Researcher: The target is a thioredoxin-like fold domain-containing protein from Siphonobacter, and its site consists of several loops and a short helical stretch.

Target sequence: MDGHTCLRHGKYFKSLVEMYVWVLHFFILWLGPSNAQPPAGKLRVLLFTDTECPICQKITPRVQKLADEYQGSVSFELIYPTAQLKESQVKAFQHEYKLSLPHRLDPKHQFVRRYKVTTTPEVVLLSATDQVLYQGSIDDQFYKLGSYRTAPQRHYLKEALEYSLQGKPVPLAYTKAVGCLIND

Starting 67-residue minibinder: SGYDYSVMSAEEIIAVLRELLQRARAGDRNHDDEELQQIRYYFHKNHGGNEEARREFLRLWRQVILE

In silico complex, binder last:
Amino acid sequence: MDGHTCLRHGKYFKSLVEMYVWVLHFFILWLGPSNAQPPAGKLRVLLFTDTECPICQKITPRVQKLADEYQGSVSFELIYPTAQLKESQVKAFQHEYKLSLPHRLDPKHQFVRRYKVTTTPEVVLLSATDQVLYQGSIDDQFYKLGSYRTAPQRHYLKEALEYSLQGKPVPLAYTKAVGCLIND
Amino acid sequence: SGYDYSVMSAEEIIAVLRELLQRARAGDRNHDDEELQQIRYYFHKNHGGNEEARREFLRLWRQVILE
């Protein structure tokens, strides 16, 4: 930085803002487009899941149903953080449970750490600008390992989606996910 | 329980899961969540490469969690 001449002009404020915007745009591109990159302005749901988690297996039809219901306004992506999980295993799991959503392996826990996810299944609802609007369970059916209600009574993710689509703050923006812990 | 799952064999951990399943089927589903997480963690860490034991573990695990 040529500090003696670069800082003397108000025009550098405009130049710094343009450079700042360019740097932010470049960093967004550096996060890498994925096959599941959403259209601009859409909400995103990331579901952290696993093929051998019984709660994930039980919830799968609900996740697909929600994705179908919000098609066009919300994109859904499945993230598999289990270190030794192979693509063939994920494809077999998704075929068995009739899950057509795009997916991503996260064996180095890049996304797990970014969103501080602890559990499968756990959802993260993101705004178009990557702000976390809701994080936690899909619904209240499972309240501890080995204990569950016959049917969910409160639908946390659906509630969060409906408030967010109206541009309103999510009333319950966090729940503690119940499931299998993600271990480093 | 007083078990140290980090030093238990696959067969010993599987026996604990069978006991937990029997208790659940008898109406006692008040499992210790932290114990269940330790069971899963150490089984996969220490015995995850044993395919026969892993298959039996996963079968019992599903039953303990969902039954």

Modeller: All structures and binding effects here are computed predictions, not measurements. The binder meets the site mainly through helices 2 and 3. Each trial mutates the incumbent, the best design so far, and is judged against it.

Researcher: Suppose the binder carries L36D, Q37L and L66I. Does it bind more poorly?

Modeller: Yes, far more poorly, by prediction. In helix 2, Leu36 and Gln37 originally rest against target Leu145, and Gln37 hydrogen-bonds to the target backbone. In helix 3, Leu66 covers target Pro54 and Phe142. The variant cannot be placed reliably, and no single mutation can be blamed.

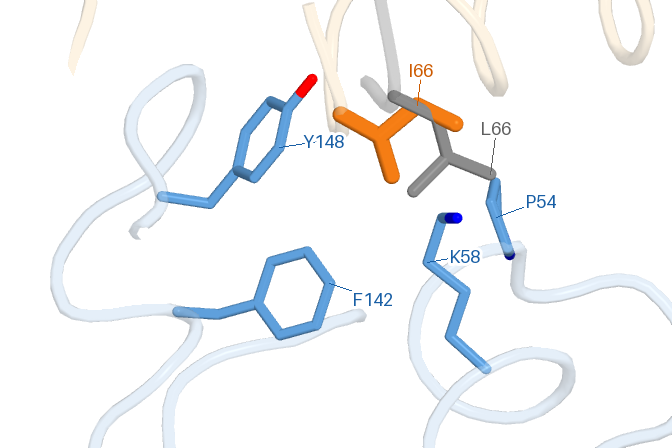
L66I, with the old side chain gray, the new one orange, and target Pro54, Lys58, Phe142 and Tyr148 blue. In every panel, a dashed line is a polar contact in that particular model; the text counts only contacts that most of the models share.

Researcher: Do R62Y and E67Q compromise recognition of the target?

Modeller: No, predicted recognition is about the same. In helix 3, Tyr62 keeps arginine's contact with target Pro54 but loses its hydrogen bond to Gln57. Backbone hydrogen bonds from the binder's terminal Gln67 to target Tyr148, and from binder Arg29 to target Ser147, may compensate. Neither mutation is kept.

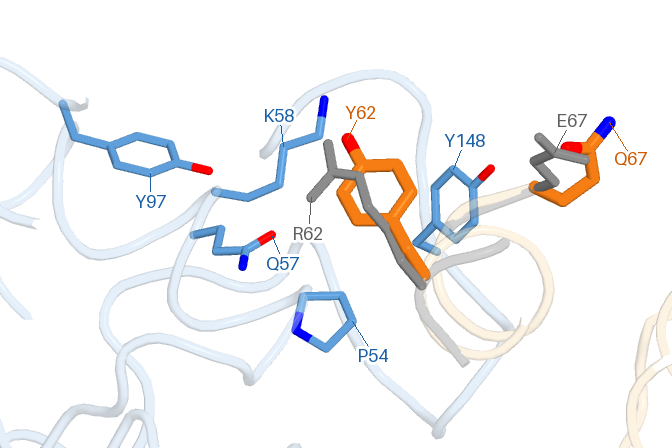
R62Y and E67Q with target Pro54, Gln57 and Tyr148.

Researcher: Does Q37I weaken or strengthen the association?

Modeller: It weakens the modelled association. Isoleucine still touches target Leu181 but loses Leu145, and it has no amide to bond with the backbone of Gln37's target partners, Gly179 and Leu181. Binder Tyr41 also leaves target Asn183. These losses plausibly explain the decline.

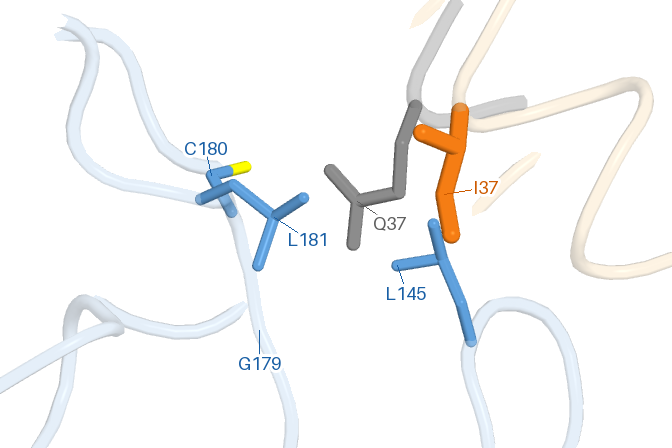
Q37I with target Leu145, Gly179 and Leu181.

Researcher: How would R40W change engagement with the target?

Modeller: It strengthens predicted engagement, and this variant becomes the incumbent. In helix 2, Trp40 preserves arginine's contact with target Cys180 and its hydrogen bond to the Leu181 backbone, while adding packing against Cys53 and Leu181. Binder Trp61 now reaches Cys180 too. The broad indole probably suits this nonpolar patch because it covers surface and still donates a hydrogen bond.

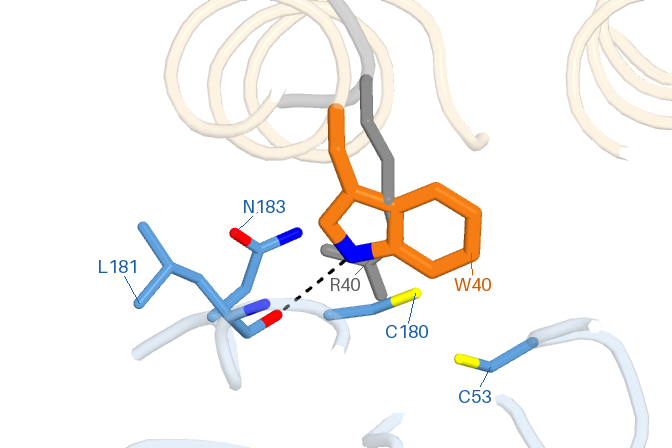
R40W with target Cys53, Cys180 and Leu181.

Researcher: Suppose Q37I and L66E are added. Is the binder poorer?

Modeller: Yes, it is predicted to be much poorer. No dependable bound structure emerges. Q37I is already unfavorable alone in the starting design, and L66E may add a penalty by bringing charge against target Pro54 and Phe142.

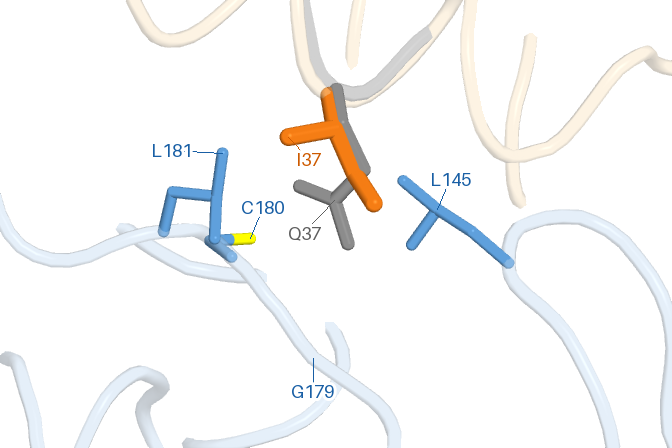
Q37I, overlaid on the earlier pose, with target Leu145, Gly179 and Leu181.

Researcher: Does E67K compromise recognition?

Modeller: No, computed recognition is essentially unaffected. The binder's terminal Glu67 only grazes target Tyr148. Lys67 bonds to that residue through its own backbone, and also to the backbone of target Gly146, without evident benefit. The incumbent stays.

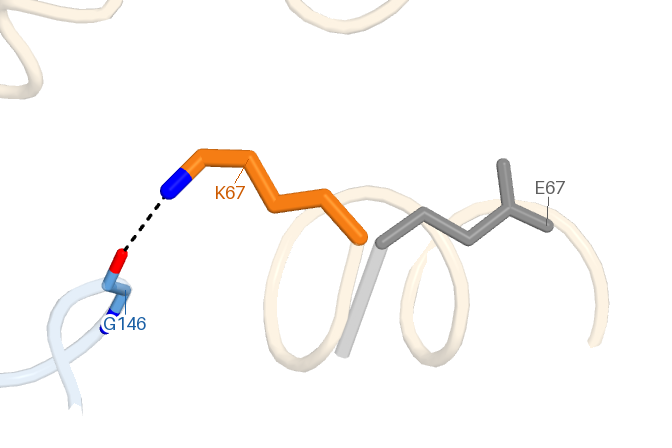
E67K with target Gly146.

Researcher: Does E67D weaken or strengthen the association?

Modeller: Neither, in the prediction, so it is not adopted. The shorter aspartate makes no lasting target contact, but glutamate has little to lose.

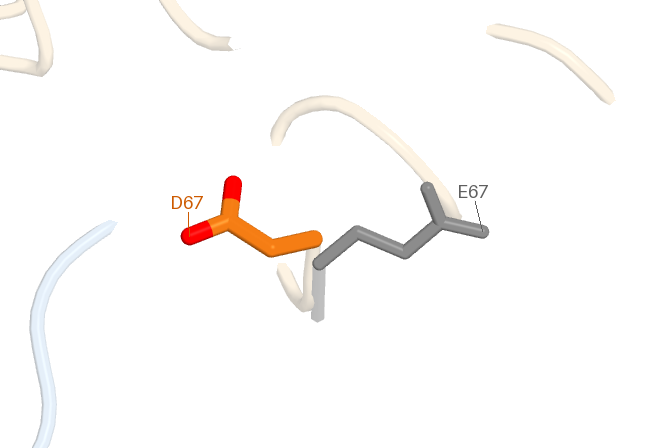
E67D, with no target residue near enough to draw.

Researcher: How would R62Q change engagement?

Modeller: Expected engagement is about unchanged, and Arg62 stays. Glutamine keeps the contact with target Pro54 and gives up the hydrogen bond to Gln57, but also removes a positive charge near target Lys58. Those effects may cancel, or both may be small.

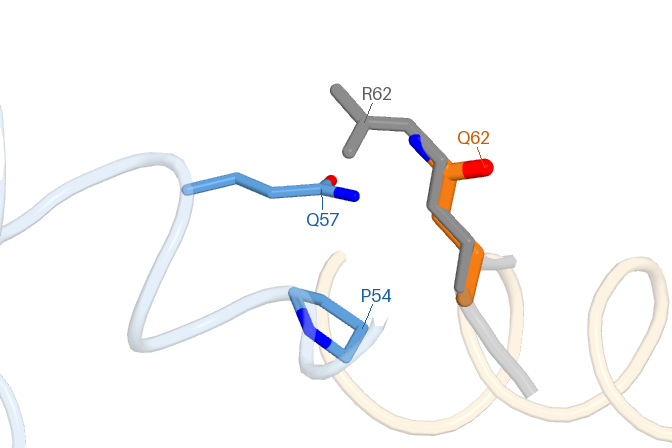
R62Q with target Pro54 and Gln57.

Researcher: Suppose K45I, L58M and R62L are present. Does binding suffer?

Modeller: Yes, predicted binding suffers greatly. In the incumbent, Lys45 of helix 2 skims target Asn183, Leu58 of helix 3 leans on target Glu52, and Arg62 meets target Pro54 and Gln57. The variant's placement is too uncertain for contacts to explain the drop.

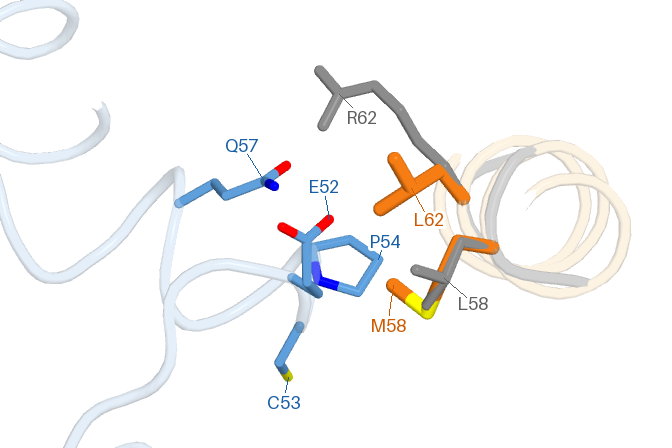
R62L and L58M, overlaid on the earlier pose, with target Glu52, Pro54 and Gln57.

Researcher: Do R62F, L66K and E67L compromise recognition?

Modeller: Yes, modelled recognition is severely compromised, with no trustworthy bound arrangement. Since binder positions 62 and 67 tolerate other substitutions, suspicion falls on L66K, which would put a positive charge beside target Phe142 and Lys58. This trial does not isolate it, however.

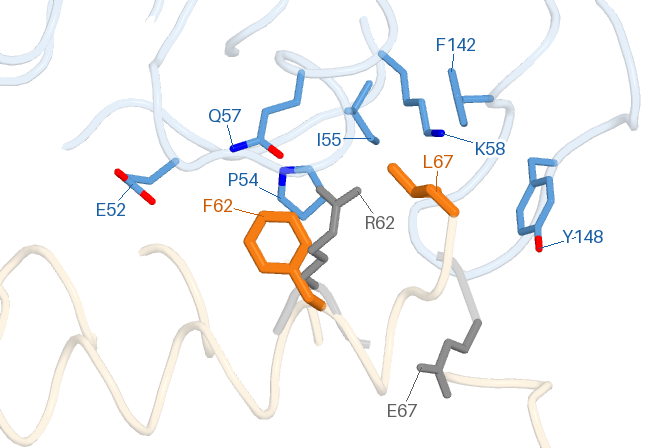
R62F and E67L with target Pro54, Gln57, Lys58 and Tyr148.

Researcher: Does L36F with L66Q weaken or strengthen the association?

Modeller: It greatly weakens the predicted association. Phe36 still touches target Leu145. Gln66 retains leucine's other partners but loses target Phe142, while binder Arg62 loses its bond to target Gln57. Reduced hydrophobic packing at 66 is a plausible cause, though extra bulk at 36 could also matter.

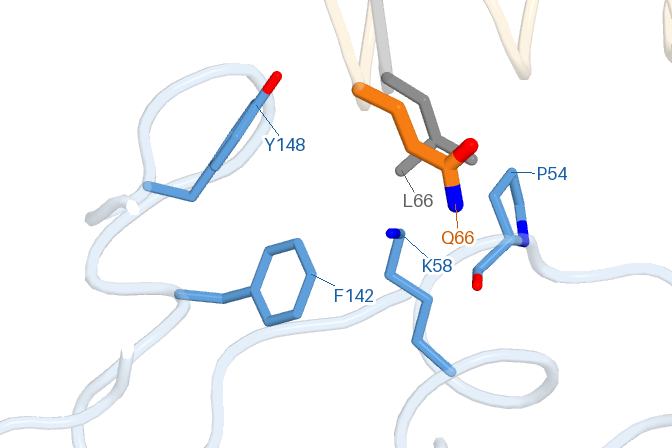
L66Q with target Pro54, Lys58, Phe142 and Tyr148.

Researcher: How would L36F, L58D and L66R change engagement?

Modeller: Computed engagement falls sharply. Without a credible complex, only chemistry offers a guess: replacing these leucines could set binder Asp58 against target Glu52 and binder Arg66 against target Lys58, both repulsive pairings.

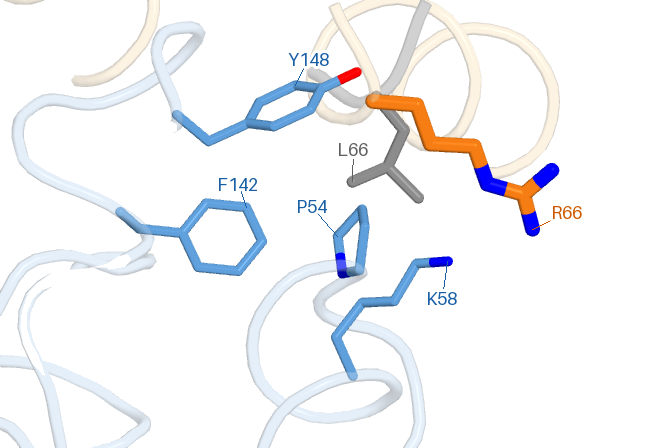
L66R, overlaid on the earlier pose, with target Pro54, Lys58 and Phe142.

Researcher: Suppose the binder has W40V and E67M. Is it poorer?

Modeller: Yes, far poorer in the prediction. The small valine loses tryptophan's hold on target Cys53, Cys180 and Leu181, including the hydrogen bond. Met67 brushes target Tyr148 much as glutamate does, so losing the indole is the likelier cause.

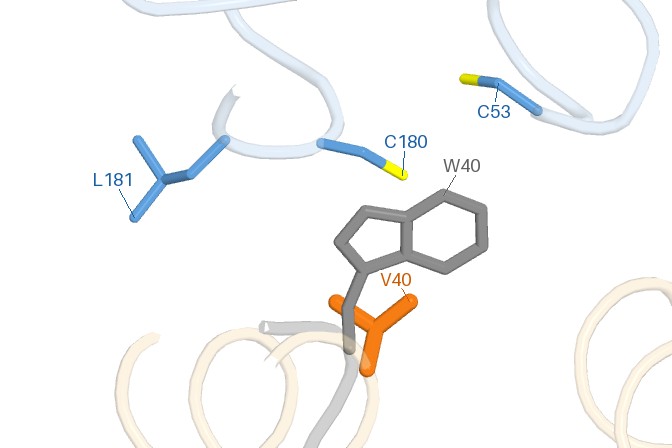
W40V with target Cys53, Cys180 and Leu181.

Researcher: Do D33K and L36M compromise recognition?

Modeller: Yes, predicted recognition is much worse. Asp33 in helix 2 lies against target Lys144 and Leu145. Lys33 loses those contacts and sits near target Lys176. Met36 still meets Leu145, and binder Arg29 gains a bond to the backbone of target Gly146. Repulsion and lost packing at 33 seem likely, although methionine may contribute.

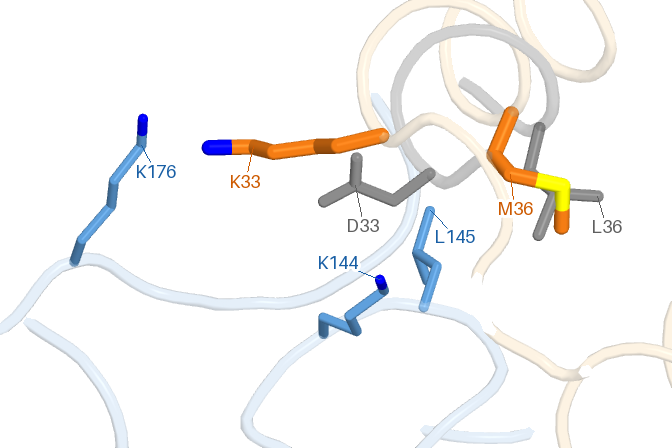
D33K and L36M with target Lys144, Leu145 and Lys176.

Researcher: Does Y41Q with R62E weaken or strengthen the association?

Modeller: It weakens the computed association. Tyr41 in helix 2 rests against target Leu181 and Asn183, which glutamine hardly reaches. Glu62 keeps target Pro54 but loses Gln57. Other variants tolerate that loss, which points tentatively to the missing aromatic ring.

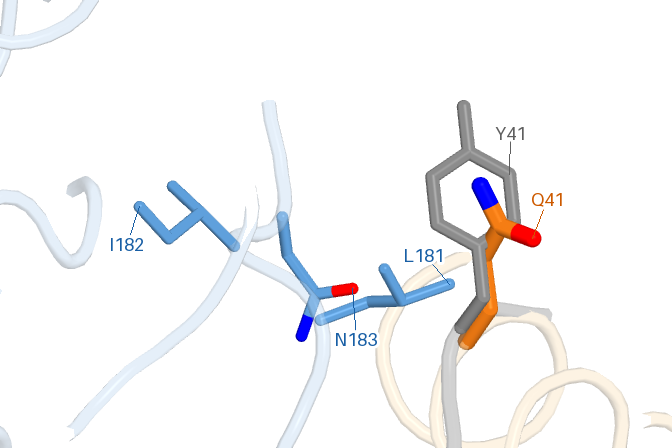
Y41Q with target Leu181, Ile182 and Asn183.

Researcher: How would N30H, L58Q and R62Q change engagement?

Modeller: They weaken predicted engagement. In a binder loop, His30 loses asparagine's faint contact with target Lys144. Gln58 stays against target Glu52 and adds a bond to its backbone, while Gln62 keeps target Pro54 and Gln57. These contacts do not readily explain the decline.

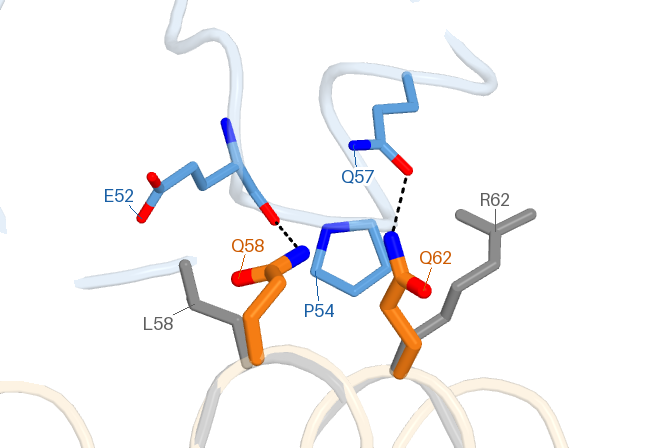
R62Q and L58Q with target Glu52, Pro54 and Gln57.

Researcher: Suppose D33E and G48R are present. Is the binder poorer?

Modeller: No, it is predicted to be better, and both mutations join the incumbent. Glu33 keeps aspartate's packing, bonds to the backbone of target Leu145 and forms a salt bridge with target Lys176, probably thanks to its extra length. In a binder loop, Arg48 lightly brushes target Thr82, Ala83, Gln84 and Asn183, where glycine makes no stable contact. The contacts suggest Glu33 matters more, but neither mutation is tested alone.

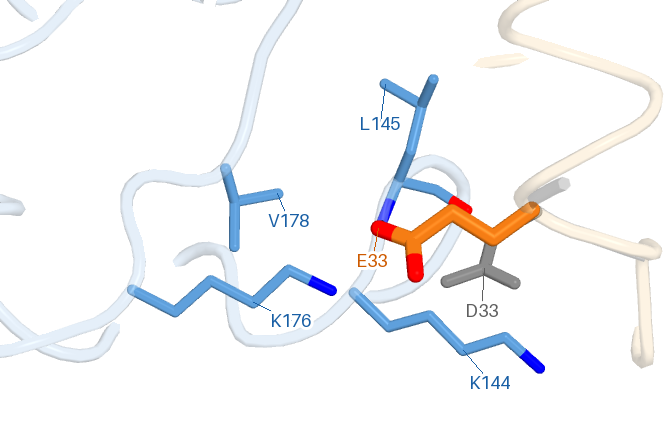
D33E with target Lys144, Leu145 and Lys176.

Researcher: Do Y5F, N30D and W61F compromise recognition?

Modeller: No, predicted recognition improves, and all three are kept. Asp30 turns a marginal contact with target Lys144 into a salt bridge. Binder loop position 5 has no settled target contact either way. In helix 3, Phe61 retains target Pro54 but gives up tryptophan's contacts with Leu145 and Cys180. Binder Gln37 also loses Leu145 and its bonds to the target backbone. The salt bridge may outweigh these losses, but the credit cannot be divided.

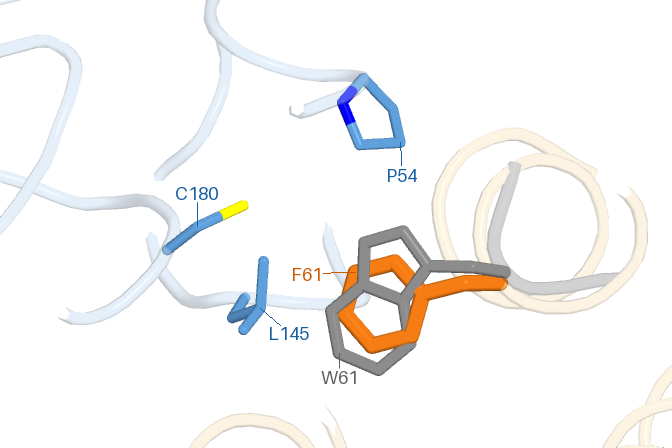
W61F with target Pro54, Leu145 and Cys180.

Researcher: Which design is best overall?

Modeller: The one carrying Y5F, N30D, D33E, R40W, G48R and W61F. It is predicted to bind far better than the start, with a confidently modelled interface.

Final sequence: SGYDFSVMSAEEIIAVLRELLQRARAGDRDHDEEELQQIWYYFHKNHRGNEEARREFLRLFRQVILE

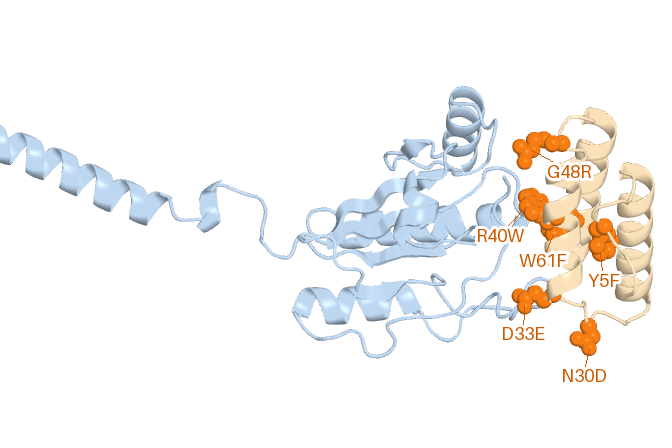
The final complex, with the target pale blue, the binder pale orange and side chains that differ from the start as orange spheres.

Researcher: What does this target want from a binder?

Modeller: The predictions favor hydrophobic packing supported by salt bridges. The clearest case is binder Trp40, a large aromatic that covers target Cys53 and Cys180 and bonds to the Leu181 backbone. Combined mutations suggest acidic residues at binder positions 30 and 33, facing target Lys144 and Lys176, and a tyrosine at 41 against target Leu181 and Asn183. Glutamine is favored over isoleucine at binder position 37, although its hydrogen bonds appear dispensable.

The best design also keeps Leu36 and Ile65 on target Leu145, Arg54 and Leu58 at target Glu52, Phe61 on target Pro54, and Leu66 across Pro54 and Phe142. Binder positions 62 and 67 accept several side chains. The predictions argue against valine at 40, lysine at 33 and replacing the leucines at 36, 58 or 66, though each of these warnings rests on mutations made together.